# Substitutions in a minibinder against a PadR family regulator

Target sequence: MYYDICILSCLMERQMYGYEIGKILKDSFDSCTRISNNTIYPILKKFQKLGYITKKKQTQEGRPDRFVYEITELGKRGFIQALNSVTGSLTSNREEFFVKLSFFHLMTPDTRRKMLEGRAAFIRESLNNAKSRRDGESIYSQRSKEGQEFLIALYSLEMETIEKFKLRIDEPCLAPKEYLQ

Starting binder sequence: SDLEKAKELLEKVIKYSVDDEEFKEVKNPNDFYNFAQDYVGDDELWDKVDEDPELKKKVLEIIKELLKKR

Folding the sequences together gives this model.
Amino acid sequence: MYYDICILSCLMERQMYGYEIGKILKDSFDSCTRISNNTIYPILKKFQKLGYITKKKQTQEGRPDRFVYEITELGKRGFIQALNSVTGSLTSNREEFFVKLSFFHLMTPDTRRKMLEGRAAFIRESLNNAKSRRDGESIYSQRSKEGQEFLIALYSLEMETIEKFKLRIDEPCLAPKEYLQ
Amino acid sequence: SDLEKAKELLEKVIKYSVDDEEFKEVKNPNDFYNFAQDYVGDDELWDKVDEDPELKKKVLEIIKELLKKR
């Protein structure tokens, strides 16, 4: 799911070879550092079938021709609409959350609010569960207190950070209005 | 055959790519397979290879042999 957003974001910048897209993803997104090119090319084929991108032959003198991919207007609209679509997995999937957060400026205030509030609700529940697991009385627990203590610290910091981002919900959305419809 | 078409394309790609900076990142057969998918083949070649696990296995063996020669 979030790989779709990442791949399209590369092509929003310029046309590229498929291999370039893979390199940029691994270098640019913490959520994509382990992405396989075997994952990337099927997604490119899907985008071509949807009309989101074109696959063009680029002639190279003295060398075999290479495919270059370029985003279409339909693909640009699809990218912006995907960013502004809040799904159930967004609340629990940290990697997807961070990818979408990278494009916060392209989201509407409503999308920003739903994303942040949904994540906060998940984190609040997860924090409570981690505290309960830390305080459990079973001496036969297969989980150490150090793991729960670490999670409590992480969730507490994430909650604090989310509250700061809520102050930015009403900043201008930089997505072109024609792509939001 | 699709296998022979793949072999001919792969031989051409490796011949013209060995000095490329991009090629320095090719460490194993799967890396080269991904690198080569950017190149134009005949009659939807890469779609056919991706859809047929036995064909893909044979293509990877060809790549392994080609990489030994380089």

The target is a DNA-binding PadR family transcriptional regulator from Lachnospiraceae, or possibly one domain of it. Its site combines a helical surface bearing Tyr19, Lys23, Asn37, Asn38, Tyr41 and Lys45 with strand residues Lys55, Lys57, Arg66 and Phe67 and a loop containing Arg63, Pro64 and Asp65.

Every structure and binding outcome here comes from computation, not experiment. Each trial alters the template, the best version of the 70-residue binder so far, and is compared with it.

## Trial 1

What does p.Asp38Tyr, in binder helix 3, do to predicted binding?

It is reduced, and the template stays. Binder Asp38 hydrogen-bonds to target Tyr41 and the backbones of Gly18, Tyr19 and Phe67, and forms a salt bridge with Arg66. The tyrosine variant cannot be placed reliably, so its contacts are unknown. A bulky, neutral ring probably cannot replace a small carboxylate in this polar network.

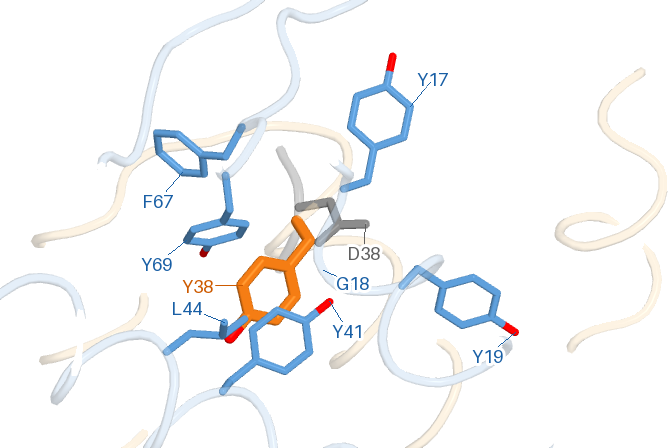
Substitution p.Asp38Tyr is overlaid on the template's pose, with the old side chain gray, the new one orange, and target residues including Gly18, Tyr19, Tyr41 and Phe67 blue. Each close-up shows one of several predicted models, with close polar atoms joined by dashes; only those that persist from model to model count as bonds in the text.

## Trial 2

How does p.Asn34Tyr, a turn earlier in that helix, fare?

Predicted binding is improved, making this the template. Binder Asn34 rests against target Asn37 and has a backbone hydrogen bond with Tyr41. Tyrosine keeps both, lies against target Asn38 and Tyr41, and hydrogen-bonds to Asn38, suggesting that a long ring with a polar tip suits this patch.

Elsewhere, binder Val26 and Asp31 gain contact with target Tyr19, and binder Asp38 settles against target Arg66. Binder Tyr16 and Gln37 lose their hold on target Arg63 and Tyr41, respectively.

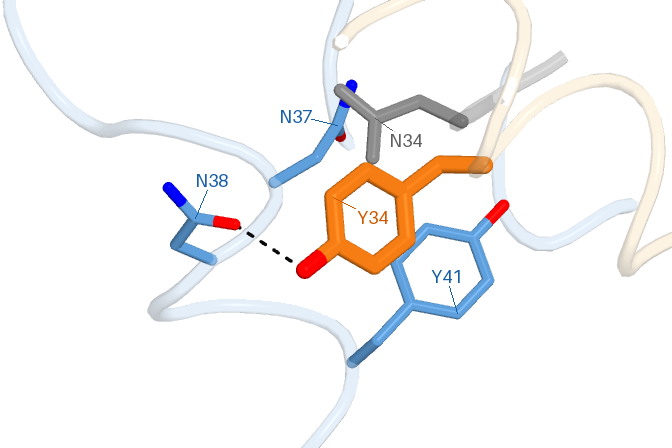
Substitution p.Asn34Tyr is shown with target Asn37, Asn38 and Tyr41.

## Trial 3

What follows when p.Tyr34Phe removes the hydroxyl?

Predicted binding is reduced, so Tyr34 stays. Phenylalanine still meets target Asn37 and Tyr41 and adds Gly18, Tyr19 and Ile40, but loses Asn38. Binder Gln37 regains target Tyr41, while binder Asp31 leaves target Tyr19. The added contacts apparently do not repay the missing hydrogen bond to target Asn38.

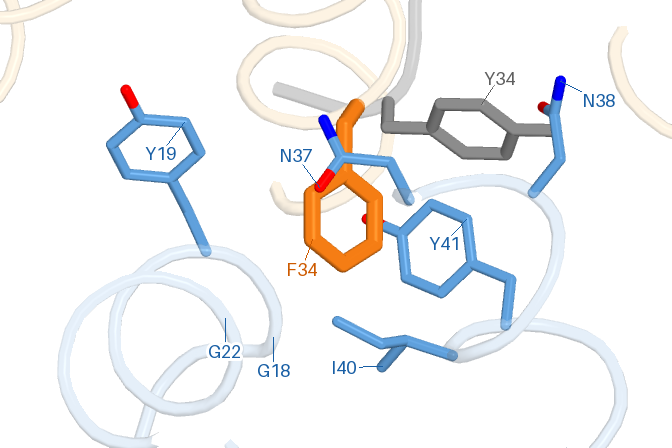
Substitution p.Tyr34Phe appears among target Gly18, Tyr19, Asn37, Asn38, Ile40 and Tyr41.

## Trial 4

What is the effect of p.Gln37Lys/p.Asp43Glu, in binder helices 3 and 4?

The pair improves predicted binding, and both are carried forward. Binder Gln37 only grazes target Tyr41 and Phe67, and lysine grazes just Phe67. Binder Glu43 keeps the aspartate's salt bridge to target Lys55 and also leans on Phe67. Glutamate's extra methylene may supply useful reach, but neither substitution is tested alone, so the credit cannot be assigned.

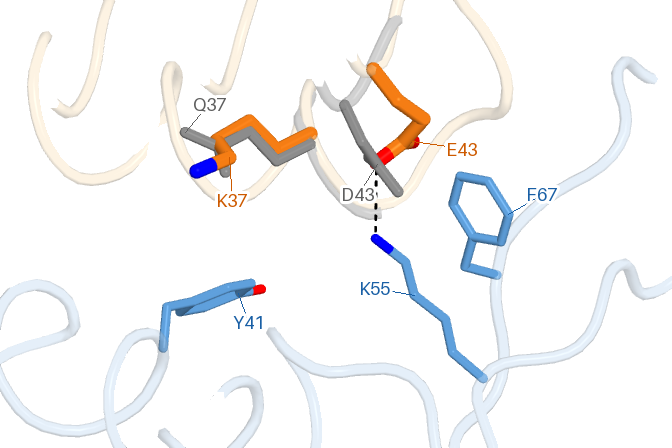
Substitutions p.Gln37Lys/p.Asp43Glu are shown with target Tyr41, Lys55 and Phe67.

## Trial 5

How does p.Glu25Thr, in binder helix 2, compare?

With predicted binding reduced, the template keeps Glu25. Its salt bridge to target Lys23 gives way to a faint contact between threonine and target Tyr19, which in turn loses binder Asp31. Short, uncharged threonine cannot make that ion pair, the likely reason for the loss.

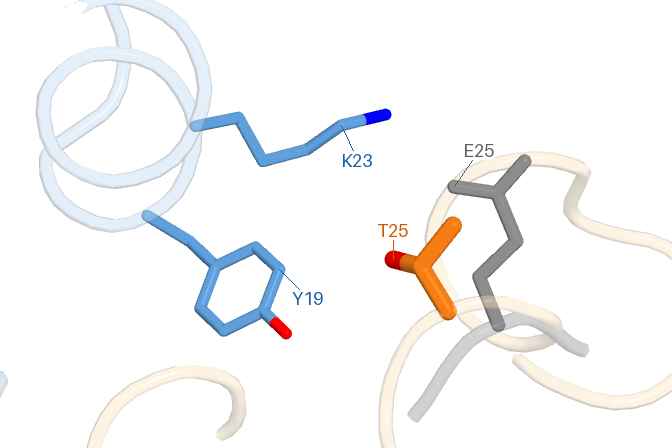
Substitution p.Glu25Thr appears beside target Tyr19 and Lys23.

## Trial 6

What does p.Leu9His do in binder helix 1?

Predicted binding is improved, and His9 joins the template. Neither leucine nor histidine touches the target consistently, so the contacts do not explain the gain.

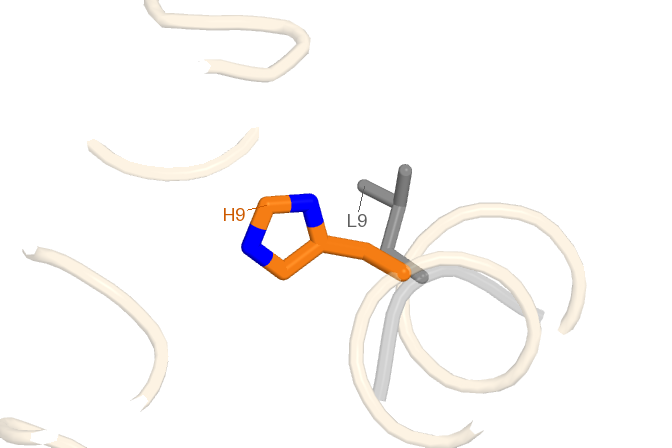
Substitution p.Leu9His is shown with no target residue near enough to draw.

## Trial 7

What happens with p.Val40Leu, in the loop after binder helix 3?

Predicted binding is greatly reduced, and Val40 stays. Valine nestles among target Lys57, Asp65, Arg66 and Phe67, with a backbone-to-backbone hydrogen bond to Asp65. Leucine retains all of this except the Arg66 contact. Both side chains are hydrophobic, so shape probably matters: valine is shorter and branches next to the backbone, which favors an extended chain.

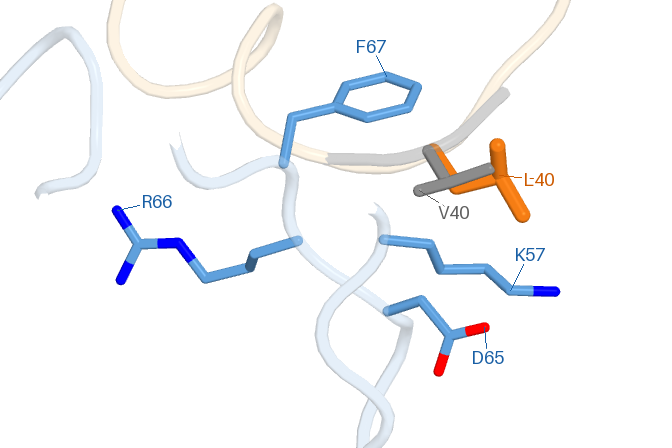
Substitution p.Val40Leu sits among target Lys57, Asp65, Arg66 and Phe67.

## Trial 8

How does p.Arg70Val, at the binder's C-terminus, affect predicted binding?

It is essentially unchanged, and the template keeps Arg70. Neither residue has a lasting contact with the target. Binder Tyr16 regains contact with target Arg63, without evident benefit.

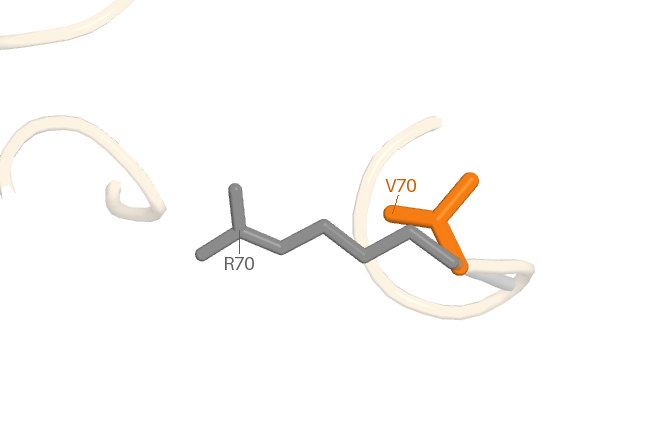
Substitution p.Arg70Val is shown with no target residue within drawing distance.

## Trial 9

What comes of placing a carboxylate in binder helix 3 with p.Tyr34Asp?

Predicted binding is sharply reduced, and the template stands. Binder Tyr34 spans target Asn37, Asn38 and Tyr41, whereas the aspartate variant's placement is too uncertain to read contacts from. A short, charged side chain presumably cannot cover the same surface.

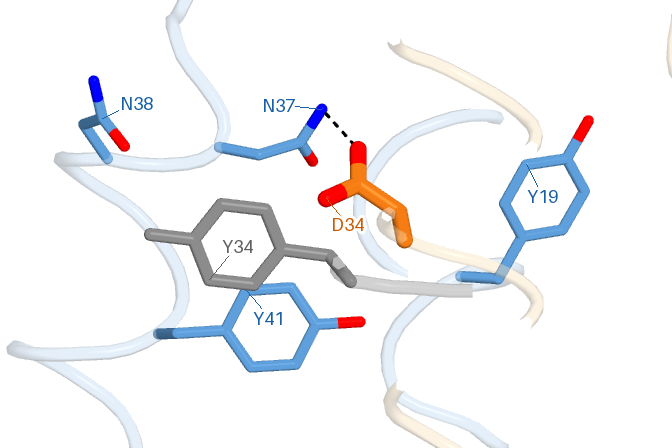
Substitution p.Tyr34Asp is shown with target Tyr19, Asn37, Asn38 and Tyr41.

## Trial 10

How does a branched hydrocarbon fare there, with p.Tyr34Ile?

Predicted binding is again greatly reduced, so Tyr34 remains. Isoleucine touches target Tyr19 and Asn37 but gives up Asn38 and Tyr41. Binder Asp31 trades target Tyr19 for a salt bridge with Lys26, while binder Lys37 and Asp38 gain target Tyr41 and Tyr17, respectively. Hydrophobicity alone seems a poor replacement for a ring that also hydrogen-bonds.

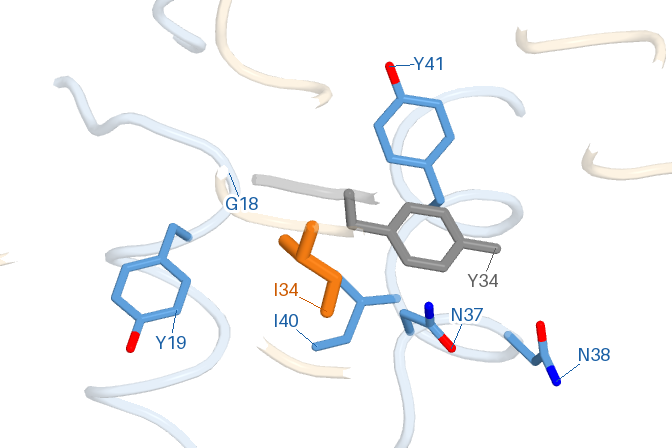
Substitution p.Tyr34Ile appears with target Gly18, Tyr19, Asn37, Asn38, Ile40 and Tyr41.

## Trial 11

What is the effect of p.Lys12Ile, in binder helix 1?

Predicted binding is about the same, and Lys12 is retained. Lysine lies against target Pro64, which isoleucine only brushes. Close contact here appears to contribute little.

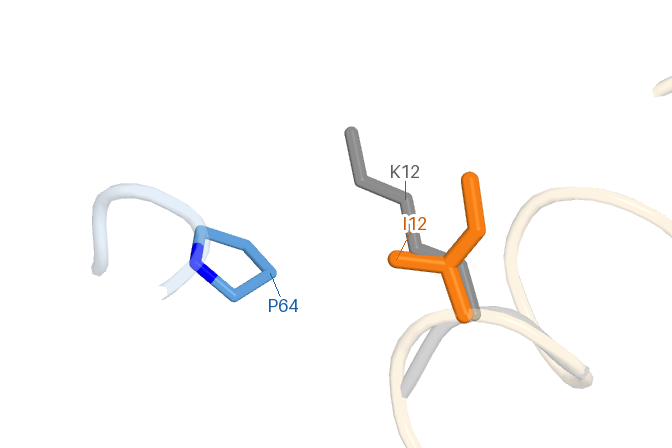
Substitution p.Lys12Ile is shown beside target Pro64.

## Trial 12

What happens when p.Glu25Trp puts an aromatic ring in binder helix 2?

The substitution reduces predicted binding and is dropped. Tryptophan rests against target Lys23 and makes a backbone hydrogen bond with Tyr19, but the salt bridge disappears, and binder Glu22 loses contact with target Tyr19. Since both a small and a large neutral residue fall short, the negative charge is probably what counts.

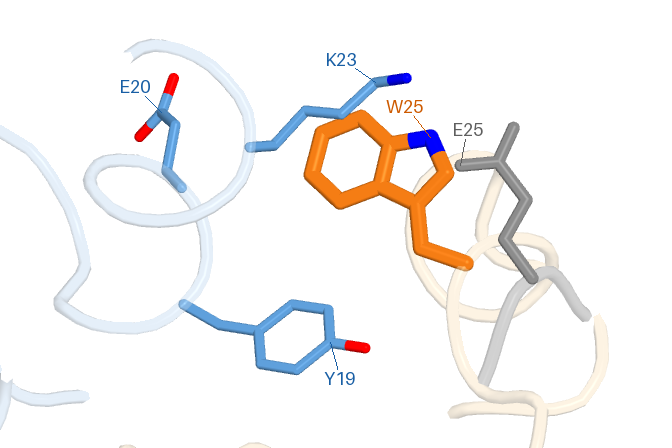
Substitution p.Glu25Trp appears with target Tyr19, Glu20 and Lys23.

## Trial 13

How does p.Phe35Leu, in binder helix 3, compare?

Predicted binding is improved, and Leu35 enters the template. Both side chains contact target Tyr19, so the differences lie elsewhere. Target Arg66 gains close contact with binder Asp38 and a hydrogen bond with binder Tyr39, while binder Val26 leaves target Tyr19. The smaller leucine may let its neighbors settle more closely around the arginine.

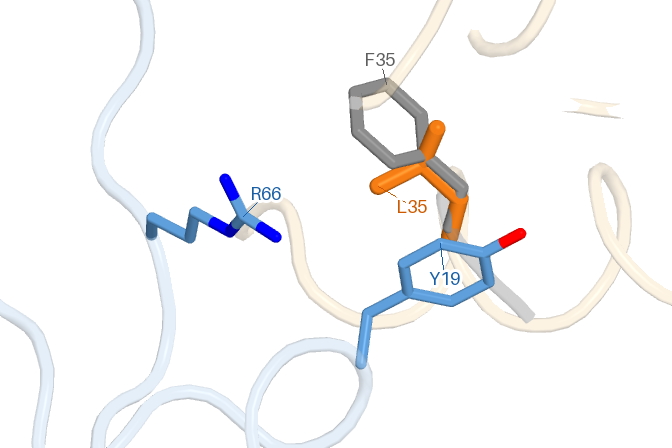
Substitution p.Phe35Leu is shown with target Tyr19 and Arg66.

## Trial 14

What does p.Lys12Glu/p.Tyr34Phe do across binder helices 1 and 3?

Predicted binding is greatly reduced, and neither is kept. Binder Glu12 loses the lysine's contact with target Pro64. Binder Phe34 still covers target Asn37, Asn38 and Tyr41, but lacks the hydrogen bond to Asn38. The drop exceeds that in trial 3, hinting at a cost from Glu12, although the templates differ and that substitution is never isolated.

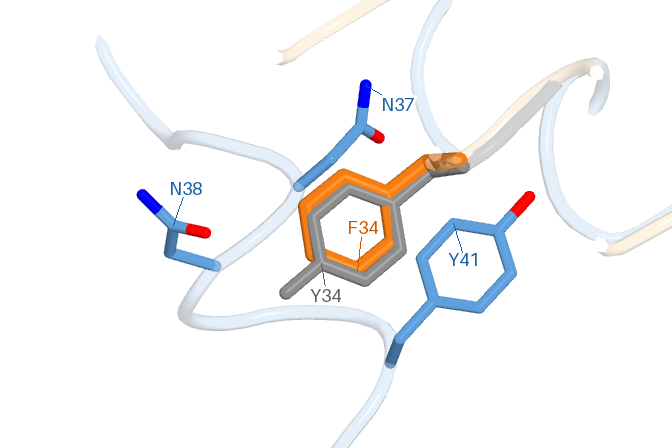
The p.Tyr34Phe substitution is shown with target Asn37, Asn38 and Tyr41.

## Trial 15

How does p.Lys12Ile fare in a template that now carries Leu35?

Once more, predicted binding is essentially unchanged, and the template stays. The lysine's contact with target Pro64 fades to a light touch with isoleucine, supporting the inference from trial 11.

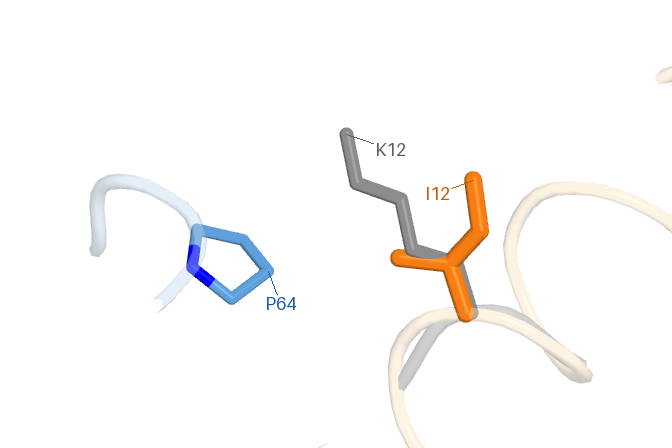
Substitution p.Lys12Ile appears next to target Pro64.

## The resulting design

The best design overall is: SDLEKAKEHLEKVIKYSVDDEEFKEVKNPNDFYYLAKDYVGDEELWDKVDEDPELKKKVLEIIKELLKKR

It carries p.Leu9His/p.Asn34Tyr/p.Phe35Leu/p.Gln37Lys/p.Asp43Glu. Predicted binding is greatly improved over the start, and the interface is modelled with confidence.

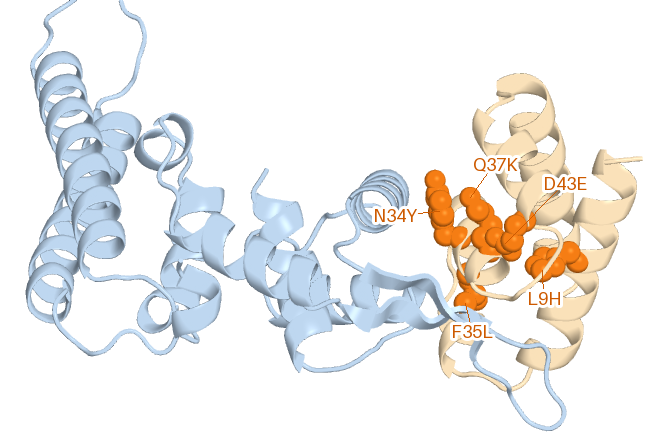
The whole final complex shows the target in pale blue, the binder in pale orange, and side chains that differ from the start as orange spheres.

## What this target wants from a binder

The predictions favor an interface centered on binder helix 3 and the following loop. Position 34 does best with tyrosine, which covers target Asn37, Asn38 and Tyr41 and hydrogen-bonds to Asn38. Leucine is preferred to phenylalanine at binder position 35, against target Tyr19. Binder Asp38 links the target's Gly18 and Tyr19 backbone with Tyr41 and Arg66. Binder Tyr39, never varied, hydrogen-bonds to target Arg63 and Arg66, and the binder's compact Val40 fits beside target Arg66 and Phe67.

Around this center, acidic side chains meet basic ones: binder Asp20, Glu22, Glu25, Glu43 and Asp47 pair with target Arg63, Arg66, Lys23, Lys55 and Lys45, respectively. Among these, only Glu25 has its charge put to the test. Binder Lys37 and Glu43 are favored as a pair, and His9 for reasons the contacts do not reveal.

The predictions disfavor phenylalanine and especially aspartate or isoleucine at binder position 34, tyrosine at 38, leucine at 40, and neutral replacements at 25, even when such changes bring new contacts.